The target was an MBL fold metallo-hydrolase from Chloroflexota.

Target sequence: MEIMWLGHAAFRLRGRGQTIYIDPVEMEYCEAKAKHLFDSPEKADIILLTHHHTDHCNLDSFKRMRTPSTVIVGPQGCREKLPAVLHEVAPGDAVTIGGTTIRAVHAYNITRQRAPGTPFHPRGSGVGYVVTVDGQTVYHAGDTEPIPEMADIGGVDVALLPVDDQYTMSPEEAMQCAVTVKAKVVIPMHYFDTSLERVLEAARATPDVQVRAMTVGDVAKL

Starting minibinder: MIETVFRIEKDGKKNKLTYIGEEPEMTPEEMIEMIKKVYPGYKIITMKVYEDGKLVKEEKFKN

Structure prediction before any mutation:
Amino acid sequence: MEIMWLGHAAFRLRGRGQTIYIDPVEMEYCEAKAKHLFDSPEKADIILLTHHHTDHCNLDSFKRMRTPSTVIVGPQGCREKLPAVLHEVAPGDAVTIGGTTIRAVHAYNITRQRAPGTPFHPRGSGVGYVVTVDGQTVYHAGDTEPIPEMADIGGVDVALLPVDDQYTMSPEEAMQCAVTVKAKVVIPMHYFDTSLERVLEAARATPDVQVRAMTVGDVAKL
Amino acid sequence: MIETVFRIEKDGKKNKLTYIGEEPEMTPEEMIEMIKKVYPGYKIITMKVYEDGKLVKEEKFKN
């Protein structure tokens, strides 16, 4: 399986003749290479949307890789942004599309709020994804803090974890979650103002977890 | 706006699929063939077609 980072929370997975995008959004704060990656992108078999926020679900971005046969998978909140097929999922749902198995899992905030009583990511409004292709498993956490349900994920080859420490996890929280989900490799994502140096420092507390820091446009092979 | 809503099932687990657009890119028959190809082992239970939110066609499938 190949994993390409498109910047922020955007990834392209390839395996068994399938092309899968997760949260394909072209973000301005990413390197100029991100714009090139969205100008003439490879067409998708599957697009996975974690939630409706515009840095994860953006029609102007994902329409570029869509075909009439592309399956778009997402929670109910993404429906109003779609001119195409939506396979609606909630936490606990699972589906097999072609040779790809997709589990939707919980992703939410516990302490981080837009305003008192208003979490940035309310429980039940968004999902993370556990994607299995050719026996290899990738966990994309979506936008989440550490949550109890992560203990039920059951081990993954790669975890794609947010590290921005404002809307989602701190680097330290992300490394603890990597242990909880039994990840062999962590690819940090969703940085905003968080530095790679802080992520690498946090990783010293979890020596059995390999951090693979990617540059936008890099490809990791599993 | 035309919406074609499928209910599909595998191993007792139900899923909802919605094709949305002003001018559908596929006929209902093409959508059914695409679902059979893309969702291996799933059964199509129902199809409902809505025009501007109004139900205009419904089919129940024999499995």
């Amino acid at each position: 399986m190949e994993i390409m980072w498109l910047g922020h929370a955007a990834f392209r997975l390839r395996g068994r003749g399938q092309t899968i995008y997760i949260d394909p959004v072209e973000m301005e704060y990413c390197e100029a290479k991100a714009k090139h990656l969205f100008d003439s992108p490879e067409k998708a078999d599957i697009i996975l949307l974690t939630h409706h926020h515009t840095d994860h679900c953006n029609l102007d971005s994902f329409k570029r890789m869509r075909t009439p046969s592309t399956v778009i998978v997402g929670p109910q909140g993404c429906r109003e942004k779609l001119p195409a097929v939506l396979h609606e999922v909630a936490p606990g749902d699972a589906v097999t599309i072609g040779g790809t198995t997709i589990r939707a899992v919980h992703a939410y905030n516990i302490t981080r709020q837009r305003a008192p009583g208003t979490p940035f990511h309310p429980r039940g409004s968004g999902v993370g994804y556990v994607v299995t292709v050719d026996g290899q498993t990738v966990y994309h956490a979506g936008d989440t803090e550490p949550i109890p349900e992560m203990a039920d994920i059951g081990g993954v080859d790669v975890a794609l974890l947010p590290v921005d420490d404002q809307y989602t996890m701190s680097p330290e929280e992300a490394m603890q979650c990597a242990v909880t989900v039994k990840a062999k490799v962590v690819i940090p994502m969703h940085y905003f103002d968080t530095s790679l140096e802080r992520v690498l420092e946090a990783a010293r507390a979890t020596p059995d977890v390999q951090v693979r820091a990617m540059t936008v446009g890099d490809v990791a092979k599993l | 706006m035309i919406e074609t809503v499928f209910r599909i099932e595998k191993d007792g687990k139900k899923n909802k699929l919605t094709y949305i657009g002003e001018e559908p890119e596929m006929t209902p028959e093409e959508m059914i063939e695409m679902i059979k190809k893309v969702y291996p082992g799933y059964k199509i239970i129902t199809m409902k077609v809505y025009e501007d939110g109004k139900l205009v066609k419904e089919e129940k499938f024999k499995n």

All structures and outcomes here were computed by a structure prediction model, and real binding may differ.

The first step changed the binder's tyrosine 19 to phenylalanine, and the design ranked better. Both rings packed against the target's Val85 from the binder's second strand, and binder Met26 now also rested on target Pro68. A valine offers a hydroxyl no partner, so the less polar ring probably suited this spot. The Phe19 design became the baseline.

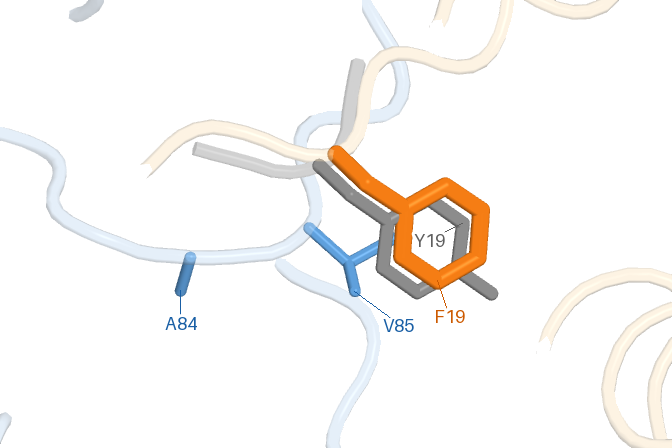
Tyrosine 19 to phenylalanine beside target Ala84 and Val85, with the old side chain gray, the new one orange and the target's residues blue. These views use one predicted model apiece and draw its polar contacts as dashes; the text follows the consensus of the predictions, so the two can differ.

Replacing glutamate 3 with glutamine and tyrosine 39 with histidine had a strongly negative predicted effect. Glu3, on the first strand, had formed a salt bridge with target Arg79. Tyr39, in a loop, had lain against the target's Val71, His87, Val95 and Ile97 and hydrogen-bonded to His87. The variant could not be placed reliably on the target, and either the lost charge or the smaller, more polar ring could have been responsible.

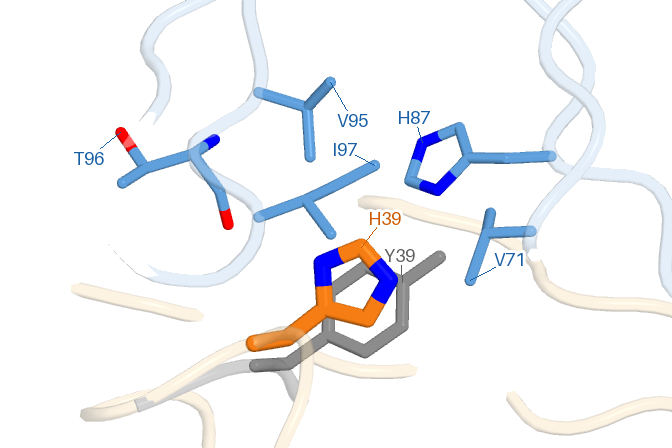
Tyrosine 39 to histidine, overlaid on the baseline pose, among target Val71, His87, Val95 and Ile97.

With asparagine 15 changed to glutamine, the design scored far below the baseline. Asn15, on the second strand, had both packed against target His87 and hydrogen-bonded to it, whereas the variant had no dependable binding mode. Glutamine carries the same amide one methylene farther out, which suggested that the reach of this side chain mattered.

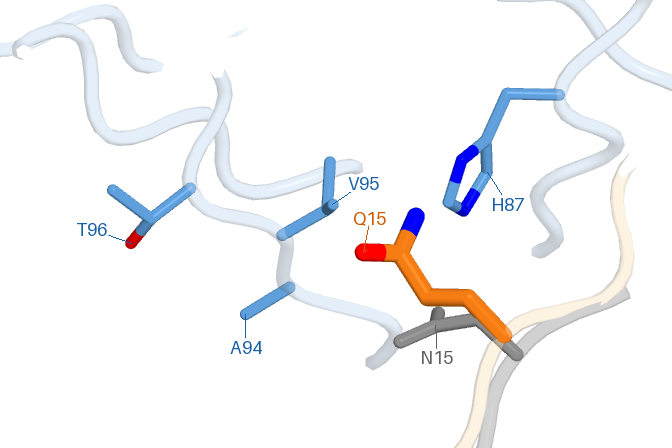
Asparagine 15 to glutamine, overlaid on the baseline pose, near target His87, Ala94 and Val95.

The next step took isoleucine 20 to phenylalanine and tyrosine 39 to phenylalanine, and it ranked much worse. Ile20 had made a backbone hydrogen bond with target Ala84, and the Tyr39 side chain had hydrogen-bonded to His87. No convincing complex emerged. A ring at 20 may have crowded the strand pairing, or the missing hydroxyl at 39 may have been the problem.

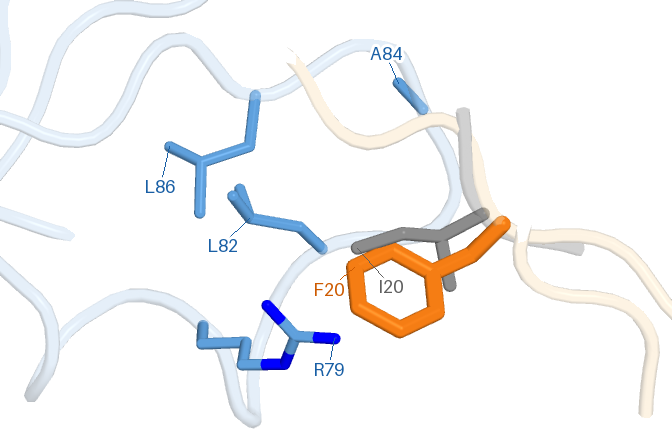
Isoleucine 20 to phenylalanine, overlaid on the baseline pose, with target Arg79, Leu82, Ala84 and Leu86.

Asparagine 15 to threonine, together with methionine 34 to asparagine, also fell far below the baseline. Threonine may have been too short to reproduce the Asn15 bond to target His87, while asparagine put a small polar group where Met34, on the binder's helix, had packed against target Ser69. The pose became uncertain, and the two effects could not be separated.

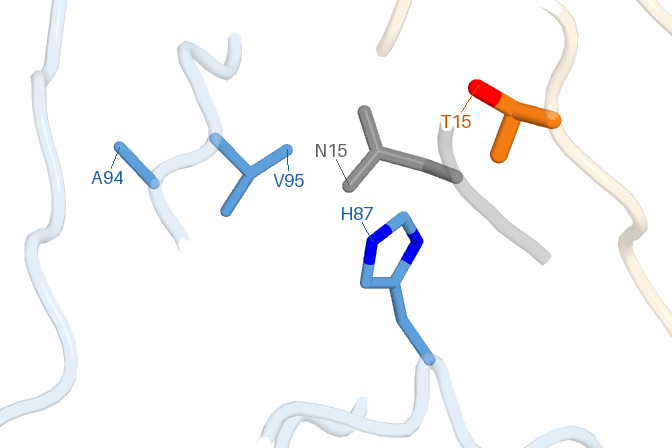
Asparagine 15 to threonine near target His87, Ala94 and Val95.

For methionine 34 to tryptophan, the predicted effect was negative. In place of methionine's contact with target Ser69, the indole packed on Val71 and Val85 and hydrogen-bonded to the backbone of Pro68. However, binder Leu17 lost its packing on Val85, and binder Glu25 lost both its salt bridge to Arg66 and its contact with Pro68. The large ring seemed to have gained its contacts at its neighbors' expense.

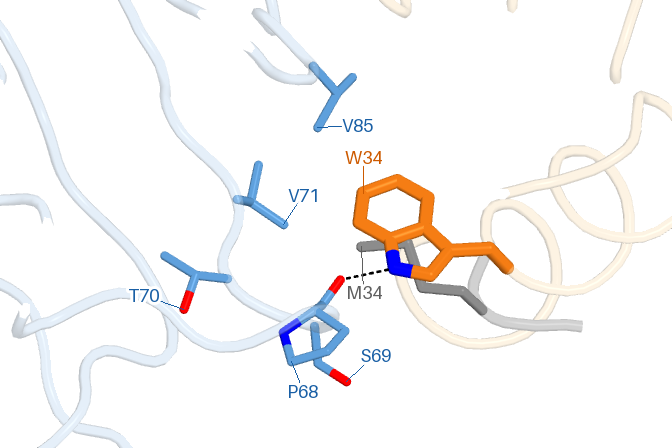
Methionine 34 to tryptophan beside target Pro68, Ser69, Val71 and Val85.

A step combining isoleucine 8 to tyrosine with asparagine 15 to histidine ranked far worse. Ile8, on the first strand, had only grazed target His87, the residue that Asn15 held closely. Larger rings at both positions may have crowded that histidine, but without a trustworthy model of the complex neither could be singled out.

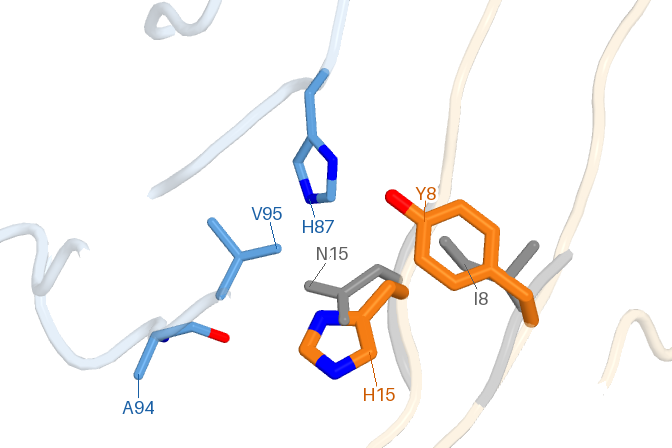
Asparagine 15 to histidine and isoleucine 8 to tyrosine, overlaid on the baseline pose, near target His87, Ala94 and Val95.

Changing proline 28 to isoleucine left the ranking essentially unchanged. Neither residue at this helix position made a persistent contact with the target, which probably explained the indifference. The baseline kept its proline.

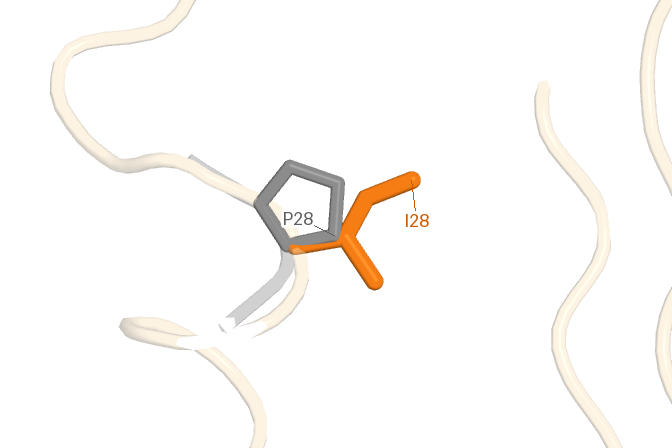
Proline 28 to isoleucine, with no target residue close enough to be drawn.

Lysine 10 to glutamine and glycine 21 to alanine, made together, scored far above the baseline. Position 10, on the first strand, had no steady contact before or after. On the second strand, Ala21 brushed the target's Leu82 and Pro83, which glycine had not engaged, and binder Glu25 gained packing on Pro83. Alanine may have steadied the strand by restricting the backbone, but these small contacts hardly explained so large a gain, and the credit could not be divided. Both replacements joined Phe19 in the new baseline.

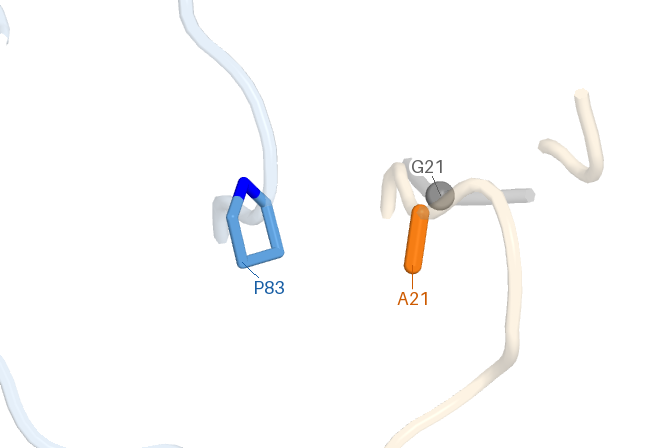
Glycine 21 to alanine next to target Pro83.

When lysine 16 went to arginine and alanine 21 to proline, the predicted effect was sharply negative. In this baseline, Lys16 formed a salt bridge with target Glu88 while lying near the like charge of Arg79. Arginine kept the charge but added bulk there, and proline, which lacks a backbone NH, could have distorted the strand beside Leu82 and Pro83. Either might have caused the loss of a well-defined pose.

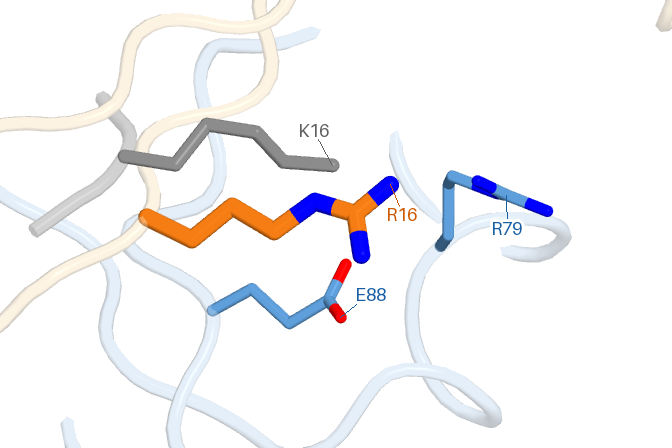
Lysine 16 to arginine with target Arg79 and Glu88.

Isoleucine 8 to phenylalanine with valine 38 to asparagine scored about level with the baseline. Phe8 lightly touched target His87, where Ile8 by now had no steady contact. Asn38, on the helix, kept valine's bond to target Gly98, as suited an interaction between backbones. Binder Gln10 gained packing on Thr96 and a hydrogen bond to its backbone, but binder Tyr42 lost its own bond to that backbone and Tyr39 lost contact with Val71. The gains and losses apparently cancelled, and neither replacement was kept.

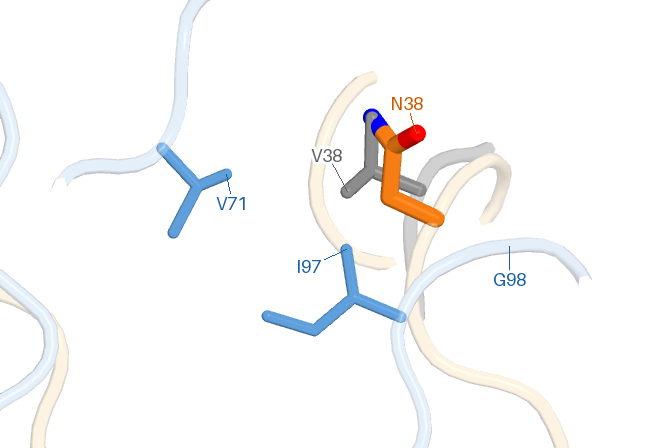
Valine 38 to asparagine near target Val71, Ile97 and Gly98.

Threonine 18 to isoleucine ranked much worse than the baseline. Thr18 had joined the second strand to target Leu86 through a backbone hydrogen bond, and the variant had no reliable docking position. Isoleucine could in principle make the same bond, so that contact did not explain the result. Possibly a larger, nonpolar side chain was unwelcome near the target's charged Arg79 and Glu88.

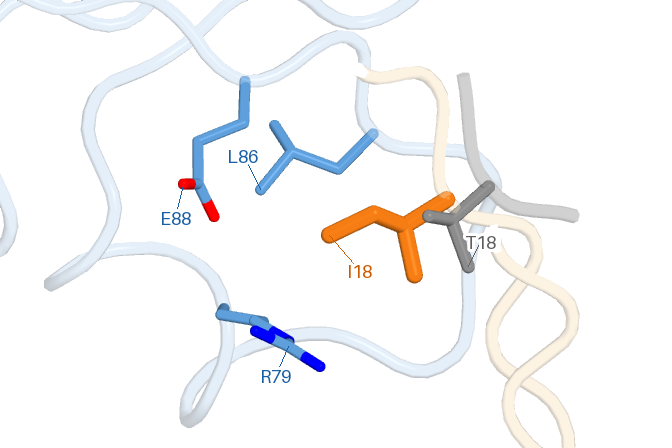
Threonine 18 to isoleucine beside target Arg79, Leu86 and Glu88.

The replacement of methionine 34 with leucine had a large negative predicted effect. Met34 had packed against target Ser69, and with leucine the arrangement of the two proteins became uncertain. The residues are similar in size and both nonpolar, so shape was the likelier issue. Methionine's flexible, unbranched chain may have fitted where neither branched leucine nor bulky tryptophan did as well.

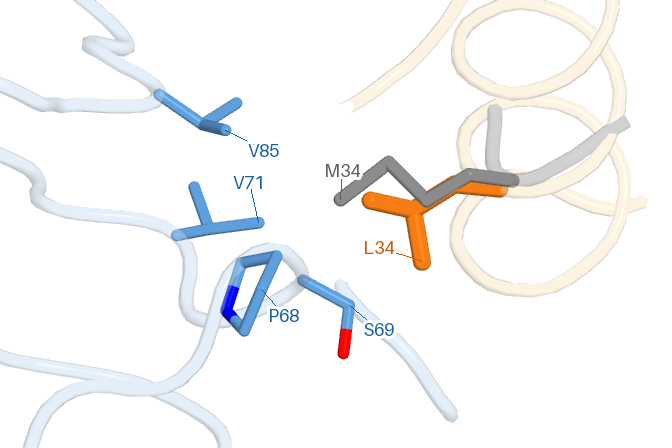
Methionine 34 to leucine, overlaid on the baseline pose, near target Pro68, Ser69, Val71 and Val85.

Changing lysine 16 to glutamate and glutamate 25 to arginine put the design far below the baseline. Lys16 had paired with target Glu88, and Glu25, in a loop, had paired with Arg66 while packing on Pro68 and Pro83. Each reversal would set like charges together in place of a salt bridge, although Glu16 might have been attracted to Arg79. Repulsion was a plausible reason that no credible complex was found, but neither reversal was tested alone.

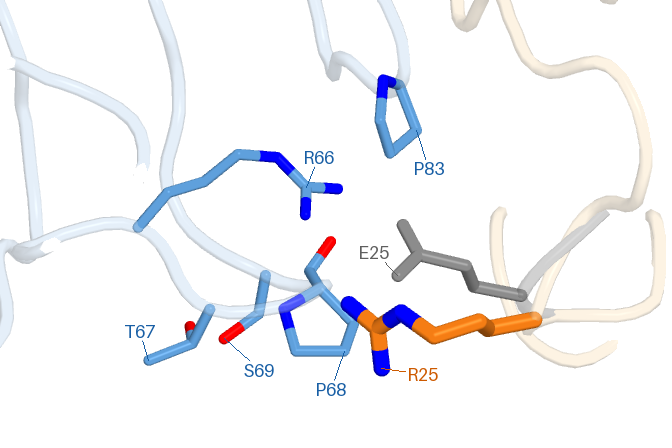
Glutamate 25 to arginine, overlaid on the baseline pose, with target Arg66, Pro68 and Pro83.

Glutamate 3 to glutamine, paired with threonine 18 to phenylalanine, ranked far worse. Glutamine removed the charge that had bridged to target Arg79, and phenylalanine put a large nonpolar group on the residue bonded to the Leu86 backbone. The pose was again unreliable. The result echoed that of isoleucine at 18, so it could not establish how much Glu3 mattered.

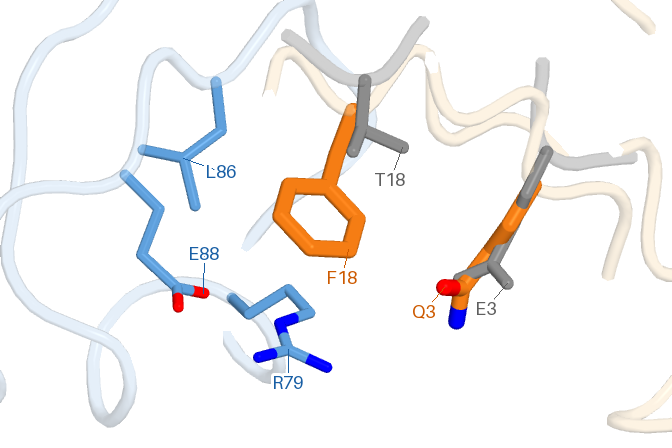
Threonine 18 to phenylalanine and glutamate 3 to glutamine near target Arg79, Leu86 and Glu88.

The best design carried tyrosine 19 to phenylalanine, lysine 10 to glutamine and glycine 21 to alanine. It ranked far better than the starting design, and its interface was predicted with confidence.

Final sequence: MIETVFRIEQDGKKNKLTFIAEEPEMTPEEMIEMIKKVYPGYKIITMKVYEDGKLVKEEKFKN

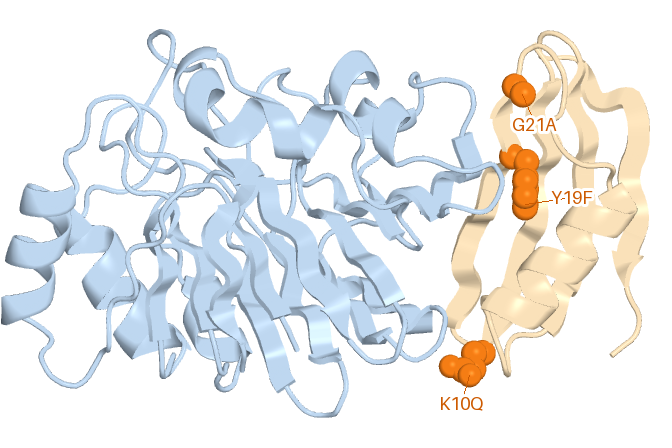
The whole final complex, with the target pale blue, the binder pale orange and the side chains that differ from the start as orange spheres.

The predictions favored a binder whose second strand paired with the target's strand, through the backbones of Thr18 with Leu86 and Ile20 with Ala84. Along it they favored nonpolar packing, with binder Leu17 and Phe19 on Val85 and Ile20 on Leu82 and Leu86. They preferred asparagine at 15 against target His87, the small polar threonine at 18, and flexible methionine at 34 against Ser69. Gln10 and Ala21 were favored as a pair.

The best model also placed binder Tyr39 among the target's Val71, His87, Val95 and Ile97, and matched charges between binder Glu3 and target Arg79, Lys16 and Glu88, and Glu25 and Arg66. These looked worth keeping, although they were only ever replaced alongside another residue. Binder positions 8, 28 and 38 tolerated some change without benefit.

The clearest things to avoid, by these predictions, were a longer amide at 15, a larger nonpolar residue at 18, and leucine or tryptophan at 34. Proline within the pairing strand and reversed charges at the salt bridges were suspect too, on the weaker evidence of combined replacements.